A binder for the lipoic acid-binding regulatory protein of Desulfuromonadales faced a chemically mixed site. Aromatic and aliphatic side chains lay beside lysine and arginine on the target's strands, next to a loop rich in hydrogen-bonding groups. Covering such a surface meant displacing water from oily, charged and polar groups alike.

The target sequence was: MTTESVSLQEFPCDYLFKAFGPATAEAAFADRVHAAVNRVTCVSRDALRLRHSRQGSYLCVSIVVYLHNEQQRQRIYQHLRAVEGLKYLL

The starting binder, a nanobody, was: QLQLVETGGGLVKPGGSLRLSCVVSGFTGRPDEMAWVRQAPGKELEWVSSIIYRDGTTYYEDSVKGRFTISTDNAKNTLYLQMSSLKPEDTAVYYCARLGEDEYQQLSIHWGQGTQVTVSS

The predicted pose of the binder on its target:
Amino acid sequence: MTTESVSLQEFPCDYLFKAFGPATAEAAFADRVHAAVNRVTCVSRDALRLRHSRQGSYLCVSIVVYLHNEQQRQRIYQHLRAVEGLKYLL
Amino acid sequence: QLQLVETGGGLVKPGGSLRLSCVVSGFTGRPDEMAWVRQAPGKELEWVSSIIYRDGTTYYEDSVKGRFTISTDNAKNTLYLQMSSLKPEDTAVYYCARLGEDEYQQLSIHWGQGTQVTVSS
Repeated sequence: MTTESVSLQEFPCDYLFKAFGPATAEAAFADRVHAAVNRVTCVSRDALRLRHSRQGSYLCVSIVVYLHNEQQRQRIYQHLRAVEGLKYLL
Repeated sequence: QLQLVETGGGLVKPGGSLRLSCVVSGFTGRPDEMAWVRQAPGKELEWVSSIIYRDGTTYYEDSVKGRFTISTDNAKNTLYLQMSSLKPEDTAVYYCARLGEDEYQQLSIHWGQGTQVTVSS
């Protein structure tokens, strides 16, 4: 089912999620991001990329996810918003 | 204080081109990242493209790769999004976002007001 007013993405596709969180205990934050995505679809830890801010104040966890439909994308955003320590989500 | 102002949106036919601009005023240093994010009617925000200031690396979501180009002109404190081969699916309000660190060494995010892009026959 497709509506013209709501779809900007053709599925299936690879989609990049970017989660911003605390720079300390980075493995724990990255684990929580990975777990949140895996509530919706299986993704290897090798899909994660971590980038520290220039001054070390925050961590950006990027994860590329193969999505089959818009519902998966929305559910992943829903779970990511609930991740402990999340500062921002793009 | 830091302000971001987007311009360049408008109505264009499919296959057309637009260049969006985001002028940054107020001086708080170099950002870590600048991004374009869009919101179609009735949809949540969707990240479109980013540029990492440390090394100039650019990223694009799959649906815009090859059609959109993010760039900067640091002399003018301006971020650009060159859009070509526009499709009705690209219709959205486009926002620029600046990500960096504030004086307390915490994540700082600033948003522009958005500029409307409408792609229609």

All structures and outcomes here came from computation, and none was confirmed by experiment. Residues were numbered sequentially along each chain, without an antibody numbering scheme. Every mutation was made in the binder, on the best design so far, called the incumbent.

The first variant combined Gln105 to Glu with Ile109 to Asp, both in CDR3. Gln105 had hydrogen-bonded through its backbone to target Ser57, and Ile109 had rested against target Tyr88. Against the incumbent, the pair was predicted to make a far poorer binder. No reliable pose emerged. Placing a carboxylate against an aromatic ring may have been costly, but the mutations could not be judged separately.

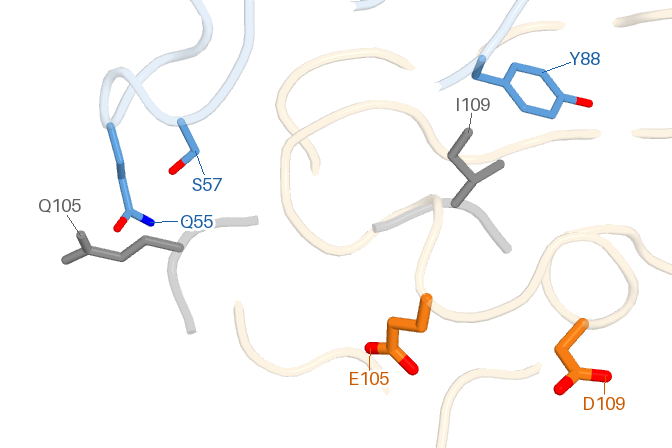
Gln105 to Glu and Ile109 to Asp are overlaid on the earlier pose, with old side chains gray, new ones orange, and target Gln55, Ser57 and Tyr88 blue. Throughout, dashed lines are the polar contacts of just the one model drawn; the discussion ignores those that don't recur across predictions.

Asp32 to Asn in CDR1 came with Ser50 to Asp in CDR2. Asp32 had lain against target Ser53 and Tyr58, hydrogen-bonding to that tyrosine and to the backbone of target Arg54, while Ser50 had grazed target Lys18. Together the mutations greatly weakened predicted binding. The binder could not be placed with confidence, so disruption of the aspartate's hydrogen bonds remained only a possible cause.

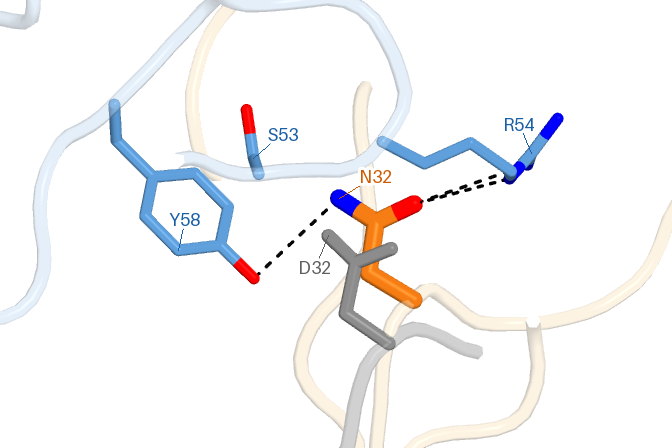
Asp32 to Asn is shown with target Ser53, Arg54 and Tyr58.

Leu99 to Phe changed a CDR3 residue that had touched target Phe20. Introduced into this binder, it improved modelled binding and was carried forward. The ring kept the contact with Phe20 and also reached target Tyr88 and Leu90. A broader, flat side chain probably covered this hydrophobic patch more completely than leucine could.

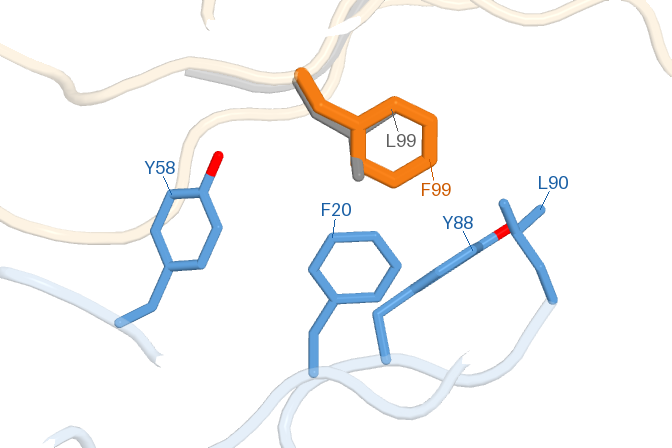
Leu99 to Phe is shown with target Phe20, Tyr58, Tyr88 and Leu90.

In CDR2, Arg54 to Ser was paired with Thr57 to Ser. The binder's Arg54 had only brushed target Arg51 and His52, and its Thr57 had made no lasting contact. In the computed comparison with the incumbent, the advantage went to the variant, and both mutations were kept. Neither serine engaged the target consistently, so direct contacts did not explain the gain, although removing a positive charge near target Arg51 may have helped.

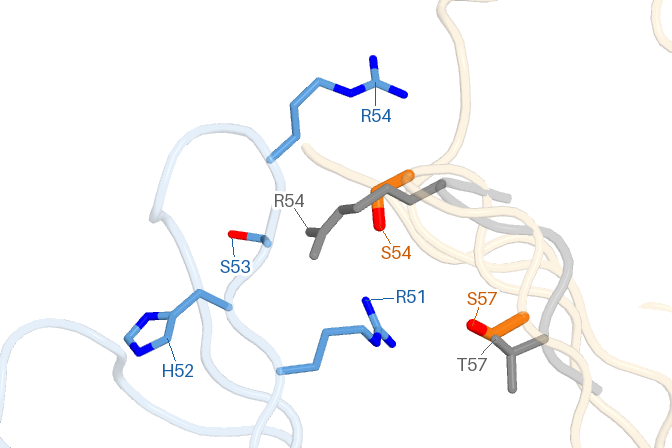
Binder Arg54 to Ser and Thr57 to Ser are shown with target Arg51, His52, Ser53 and Arg54.

Arg30 to Ser replaced a CDR1 residue that had leaned on target Arg54, bringing like charges together. Relative to the incumbent, it was predicted to leave binding about the same, and it was not retained. Ser30 made a backbone hydrogen bond to that arginine. Relief from repulsion may have been offset by the loss of packing.

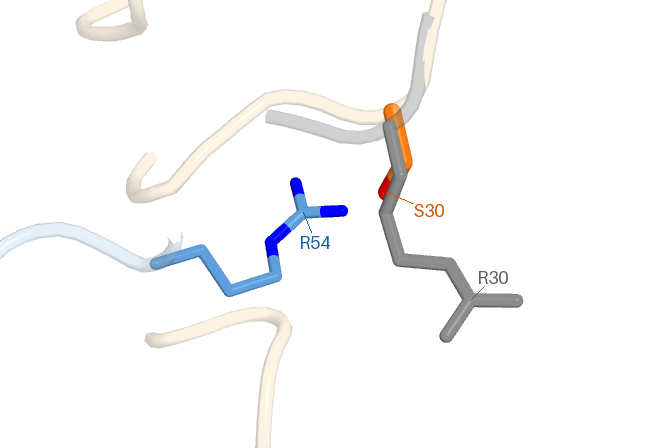
Arg30 to Ser is shown with target Arg54.

Leu107 to Val shortened a CDR3 side chain that had lain among target Phe20, Tyr58 and Lys87. The mutation sharply weakened predicted binding. Valine still met Tyr58 and Lys87 but no longer reached Phe20, and new polar contacts elsewhere, including a salt bridge from binder Glu44 to target Arg81, did not compensate. Leucine's extra reach appeared important for filling the space between the aromatic rings.

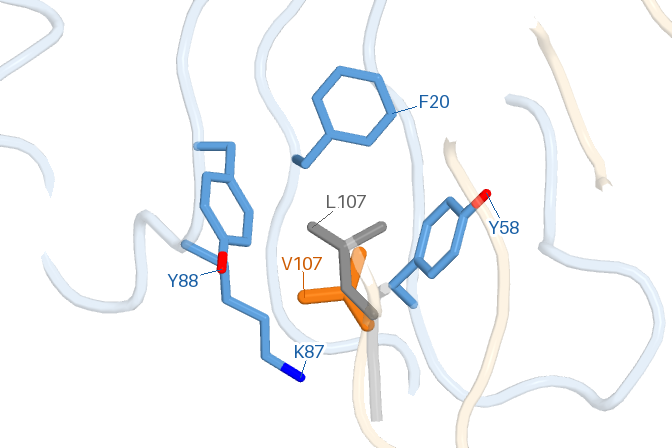
Leu107 to Val is shown with target Phe20, Tyr58, Lys87 and Tyr88.

Ile52 to Gln in CDR2 accompanied Glu101 to Asn in CDR3. Ile52 had lain along target Arg51, and Glu101 had formed a web of hydrogen bonds with the target loop from Ser53 to Ser57. When introduced together, they severely impaired computed binding. With no dependable pose, the cause was uncertain, though a shorter, neutral residue at 101 would plausibly hold the loop less well.

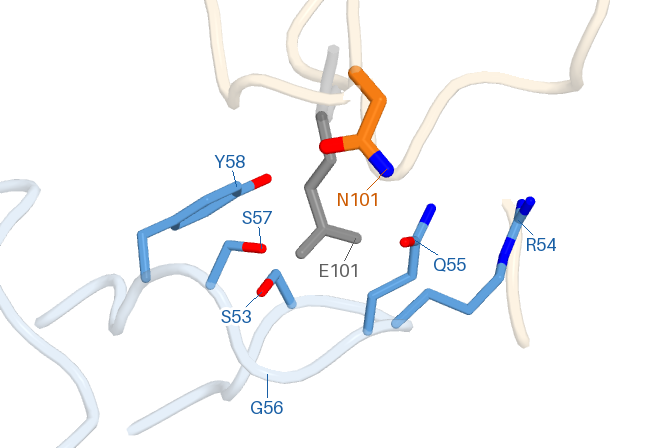
Glu101 to Asn is overlaid on the earlier pose beside the target loop from Ser53 to Tyr58.

Glu33 to Ala in CDR1 was combined with Ile52 to Tyr. Glu33 had formed salt bridges with target Lys18 and Arg51, and Ile52 had touched the same arginine. Between variant and incumbent, the prediction heavily favored the incumbent. The variant had no well-defined placement. Lost charge pairing, crowding by the tyrosine, or both could have been responsible.

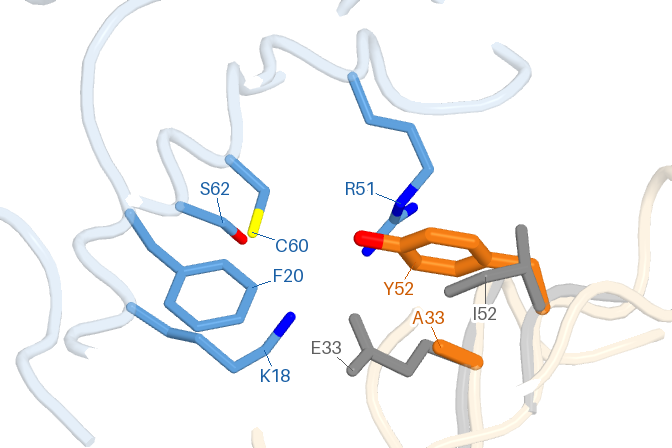
Ile52 to Tyr and Glu33 to Ala are overlaid on the earlier pose with target Lys18, Phe20, Arg51, Cys60 and Ser62.

Arg30 to Pro came with Tyr59 to Glu in CDR2. Arg30 had still rested against target Arg54, whereas Tyr59 had scarcely reached target Arg49. Against the incumbent, the pair was predicted to give a better binder, and both were carried forward. Pro30 packed against the target's Arg54 without a like charge, and Glu59 met target Leu16 and formed a salt bridge with target Lys18. Binder Glu101 and Gln106 also gained hydrogen bonds, to the target's Gly56 backbone and Lys87 respectively. Both mutations plausibly suited a basic surface, but neither could be credited alone.

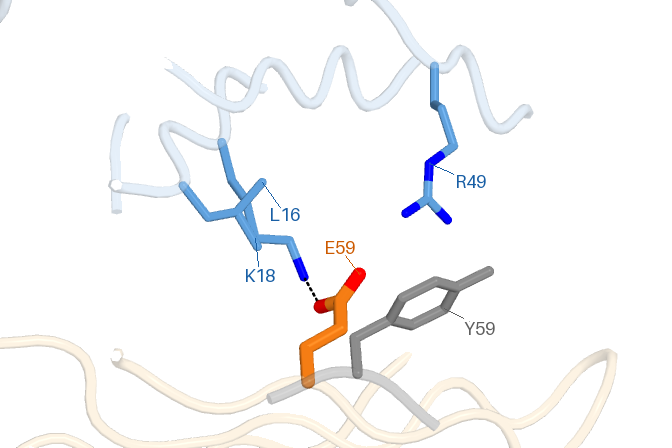
Tyr59 to Glu is shown with target Leu16, Lys18 and Arg49.

Phe99 to Met was joined by Ile109 to Val. Phe99 had spanned target Phe20, Tyr88 and Leu90, with Ile109 also on Tyr88. The mutations weakened modelled binding. Val109 still touched the tyrosine, but Met99 kept only Phe20, and binder Gln106 lost its hydrogen bond to target Lys87. Methionine's narrower coverage resembled that of the original leucine and probably contributed.

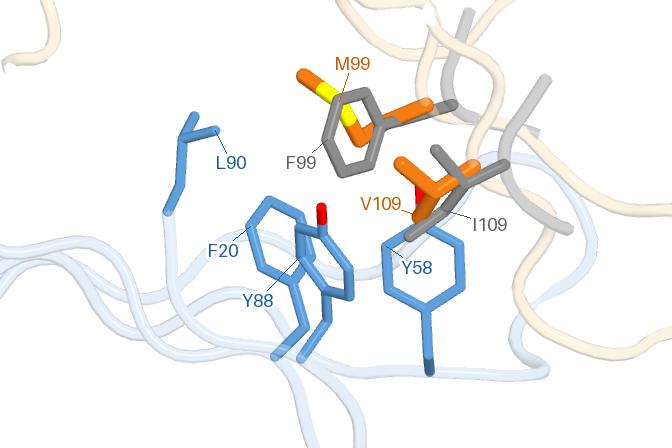
Phe99 to Met and Ile109 to Val are shown with target Phe20, Tyr58, Tyr88 and Leu90.

Ile52 to Asp and Gln105 to Gly altered residues that had contacted target Arg51 and Ser57, respectively. Placed in the incumbent, they greatly impaired predicted binding. Gly105 preserved the backbone hydrogen bond, and Asp52 formed a salt bridge with Arg51, but binder Glu33 lost its own bridge to that arginine. The new acid seemed to displace an existing partner, and glycine may also have loosened CDR3.

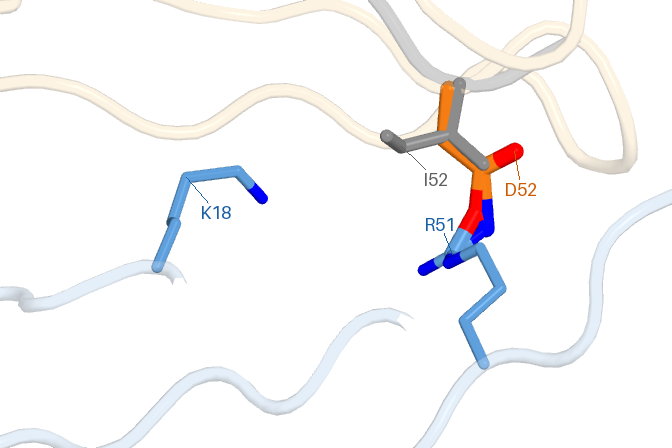
Ile52 to Asp is shown with target Lys18 and Arg51.

Ser50 to Val was tested with Ile109 to Val. The serine had made glancing contact with target Lys18, and the isoleucine had packed against target Tyr88. In the predicted comparison, the advantage lay with the incumbent. Val109 retained the tyrosine contact and Val50 pressed against Lys18, while binder Glu33 lost its bridge to that lysine and binder Gln106 its bond to target Lys87. A nonpolar neighbor may have disturbed the lysine's pairing, although the shorter residue at 109 could have shared the blame.

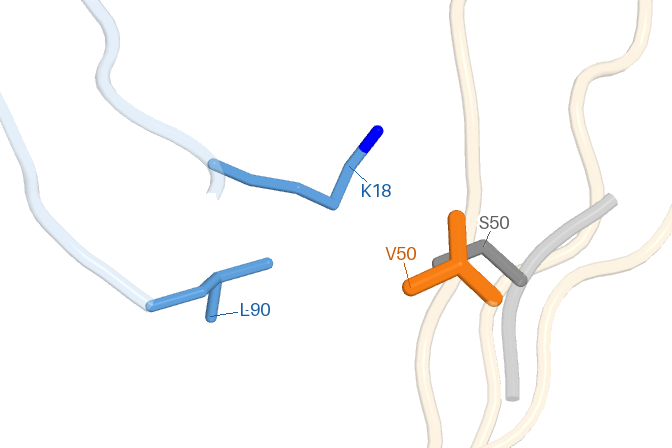
Ser50 to Val is shown with target Lys18 and Leu90.

Glu101 to Asn was then made alone. The glutamate had hydrogen-bonded to target Ser53 and Ser57 and to the target backbone from Arg54 through Ser57. Against the incumbent, the mutation was expected to leave a poorer binder. Asn101 kept only a contact with target Gln55 and a hydrogen bond to Ser57. A carboxylate on a longer arm was probably better able to accept hydrogen bonds from around the loop.

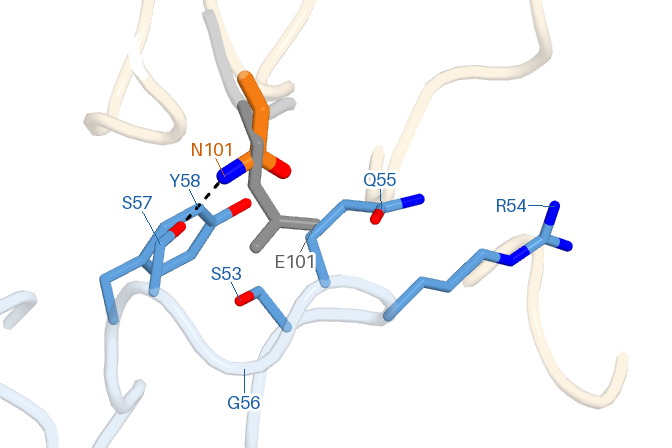
Glu101 to Asn is shown with the target loop from Ser53 to Tyr58.

Ile52 to Glu, also alone, changed the residue lying along target Arg51. It weakened computed binding. Binder Glu52 and Asp55 both formed salt bridges with the arginine, but binder Glu33 lost its bridge, as it had in the Asp52 variant, and binder Gln106 parted from target Lys87. The recurrence suggested that the acids competed for the arginine, paying for desolvation and mutual repulsion with little return.

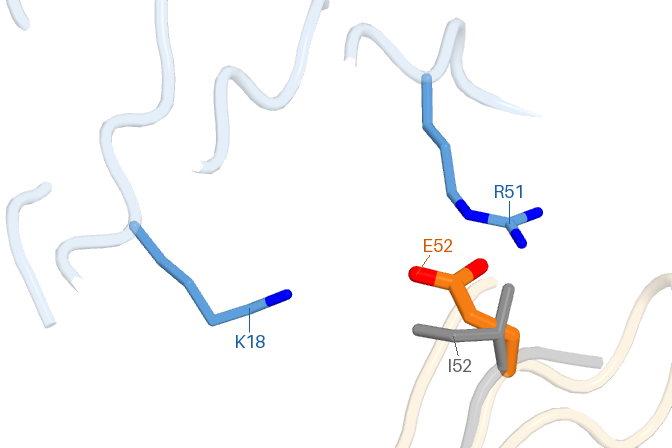
Ile52 to Glu is shown with target Lys18 and Arg51.

Phe99 to His was paired with Ile109 to Leu. Both original residues had touched target Tyr88, and Phe99 had also covered target Phe20 and Leu90. Introduced into this binder, the pair severely impaired modelled binding. Leu109 stayed on Tyr88, and His99 met Phe20 and Tyr88 but not Leu90, while binder Glu59 lost contact with target Leu16. The smaller, more polar ring probably suited the patch poorly, though its effect was not isolated.

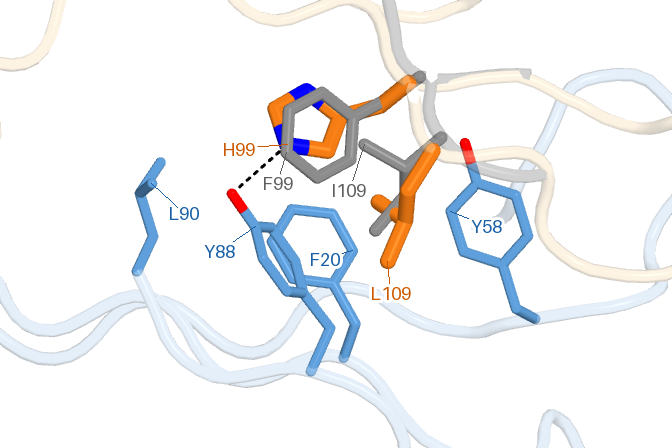
Phe99 to His and Ile109 to Leu are shown with target Phe20, Tyr58, Tyr88 and Leu90.

Glu33 to Trp came with Leu107 to Met. Glu33 had bridged target Lys18 and Arg51, and Leu107 had contacted target Phe20, Tyr58 and Lys87. Set against this variant, the incumbent held a large predicted advantage. Met107 kept leucine's partners, whereas Trp33 exchanged the salt bridges for packing against target Phe20, Tyr58 and Cys60. Binder Glu59, Phe99 and Glu101 also lost contacts. The indole may have both left charges unpaired and crowded its neighbors, but a cost from methionine could not be excluded.

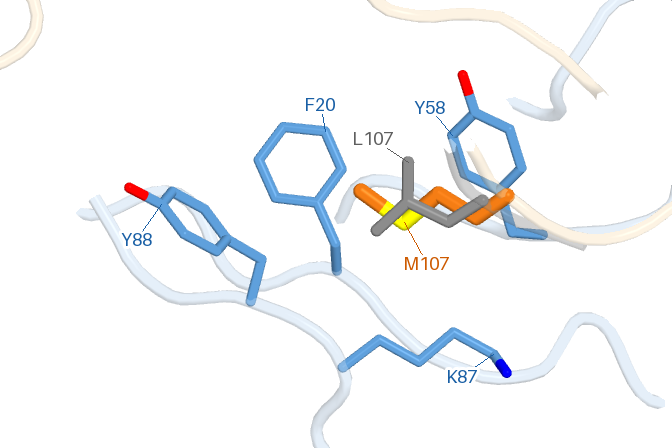
Leu107 to Met is shown with target Phe20, Tyr58, Lys87 and Tyr88.

The best design of the series carried Arg30 to Pro, Arg54 to Ser, Thr57 to Ser, Tyr59 to Glu and Leu99 to Phe. It was predicted to bind far better than the starting nanobody, through a confidently modelled interface.

Its sequence was: QLQLVETGGGLVKPGGSLRLSCVVSGFTGPPDEMAWVRQAPGKELEWVSSIIYSDGSTEYEDSVKGRFTISTDNAKNTLYLQMSSLKPEDTAVYYCARFGEDEYQQLSIHWGQGTQVTVSS

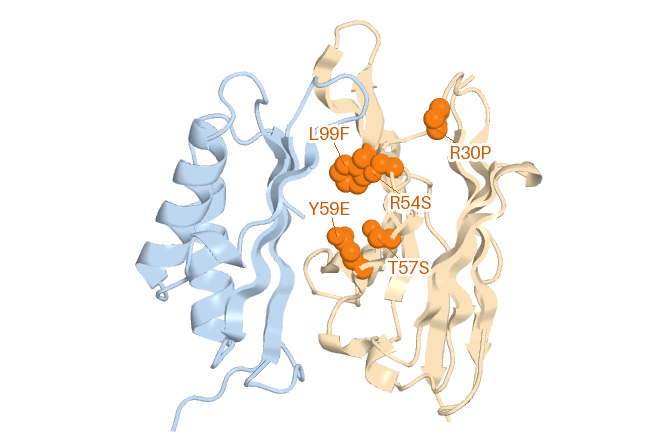
The whole final complex is shown with the target pale blue, the binder pale orange, and side chains that differ from the start as orange spheres.

The predictions favored a hydrophobic center flanked by well-placed acids. At the center, binder Phe99 covered target Phe20, Tyr88 and Leu90, and binder position 107 needed leucine's reach toward Phe20. Around it, binder Glu101 held the target's polar loop, and nonpolar Ile52 lay along target Arg51, leaving it free to pair with binder Glu33. Support for the binder's acids at 32 (beside the loop), 33 and 59 (both facing target Lys18), for its Pro30, and for its Ile109 on target Tyr88 came only from combined mutations and was less certain. The predictions argued against smaller or more polar residues on the hydrophobic patch, a short amide at 101, and an acid at 52, where a new salt bridge came at the expense of an existing one.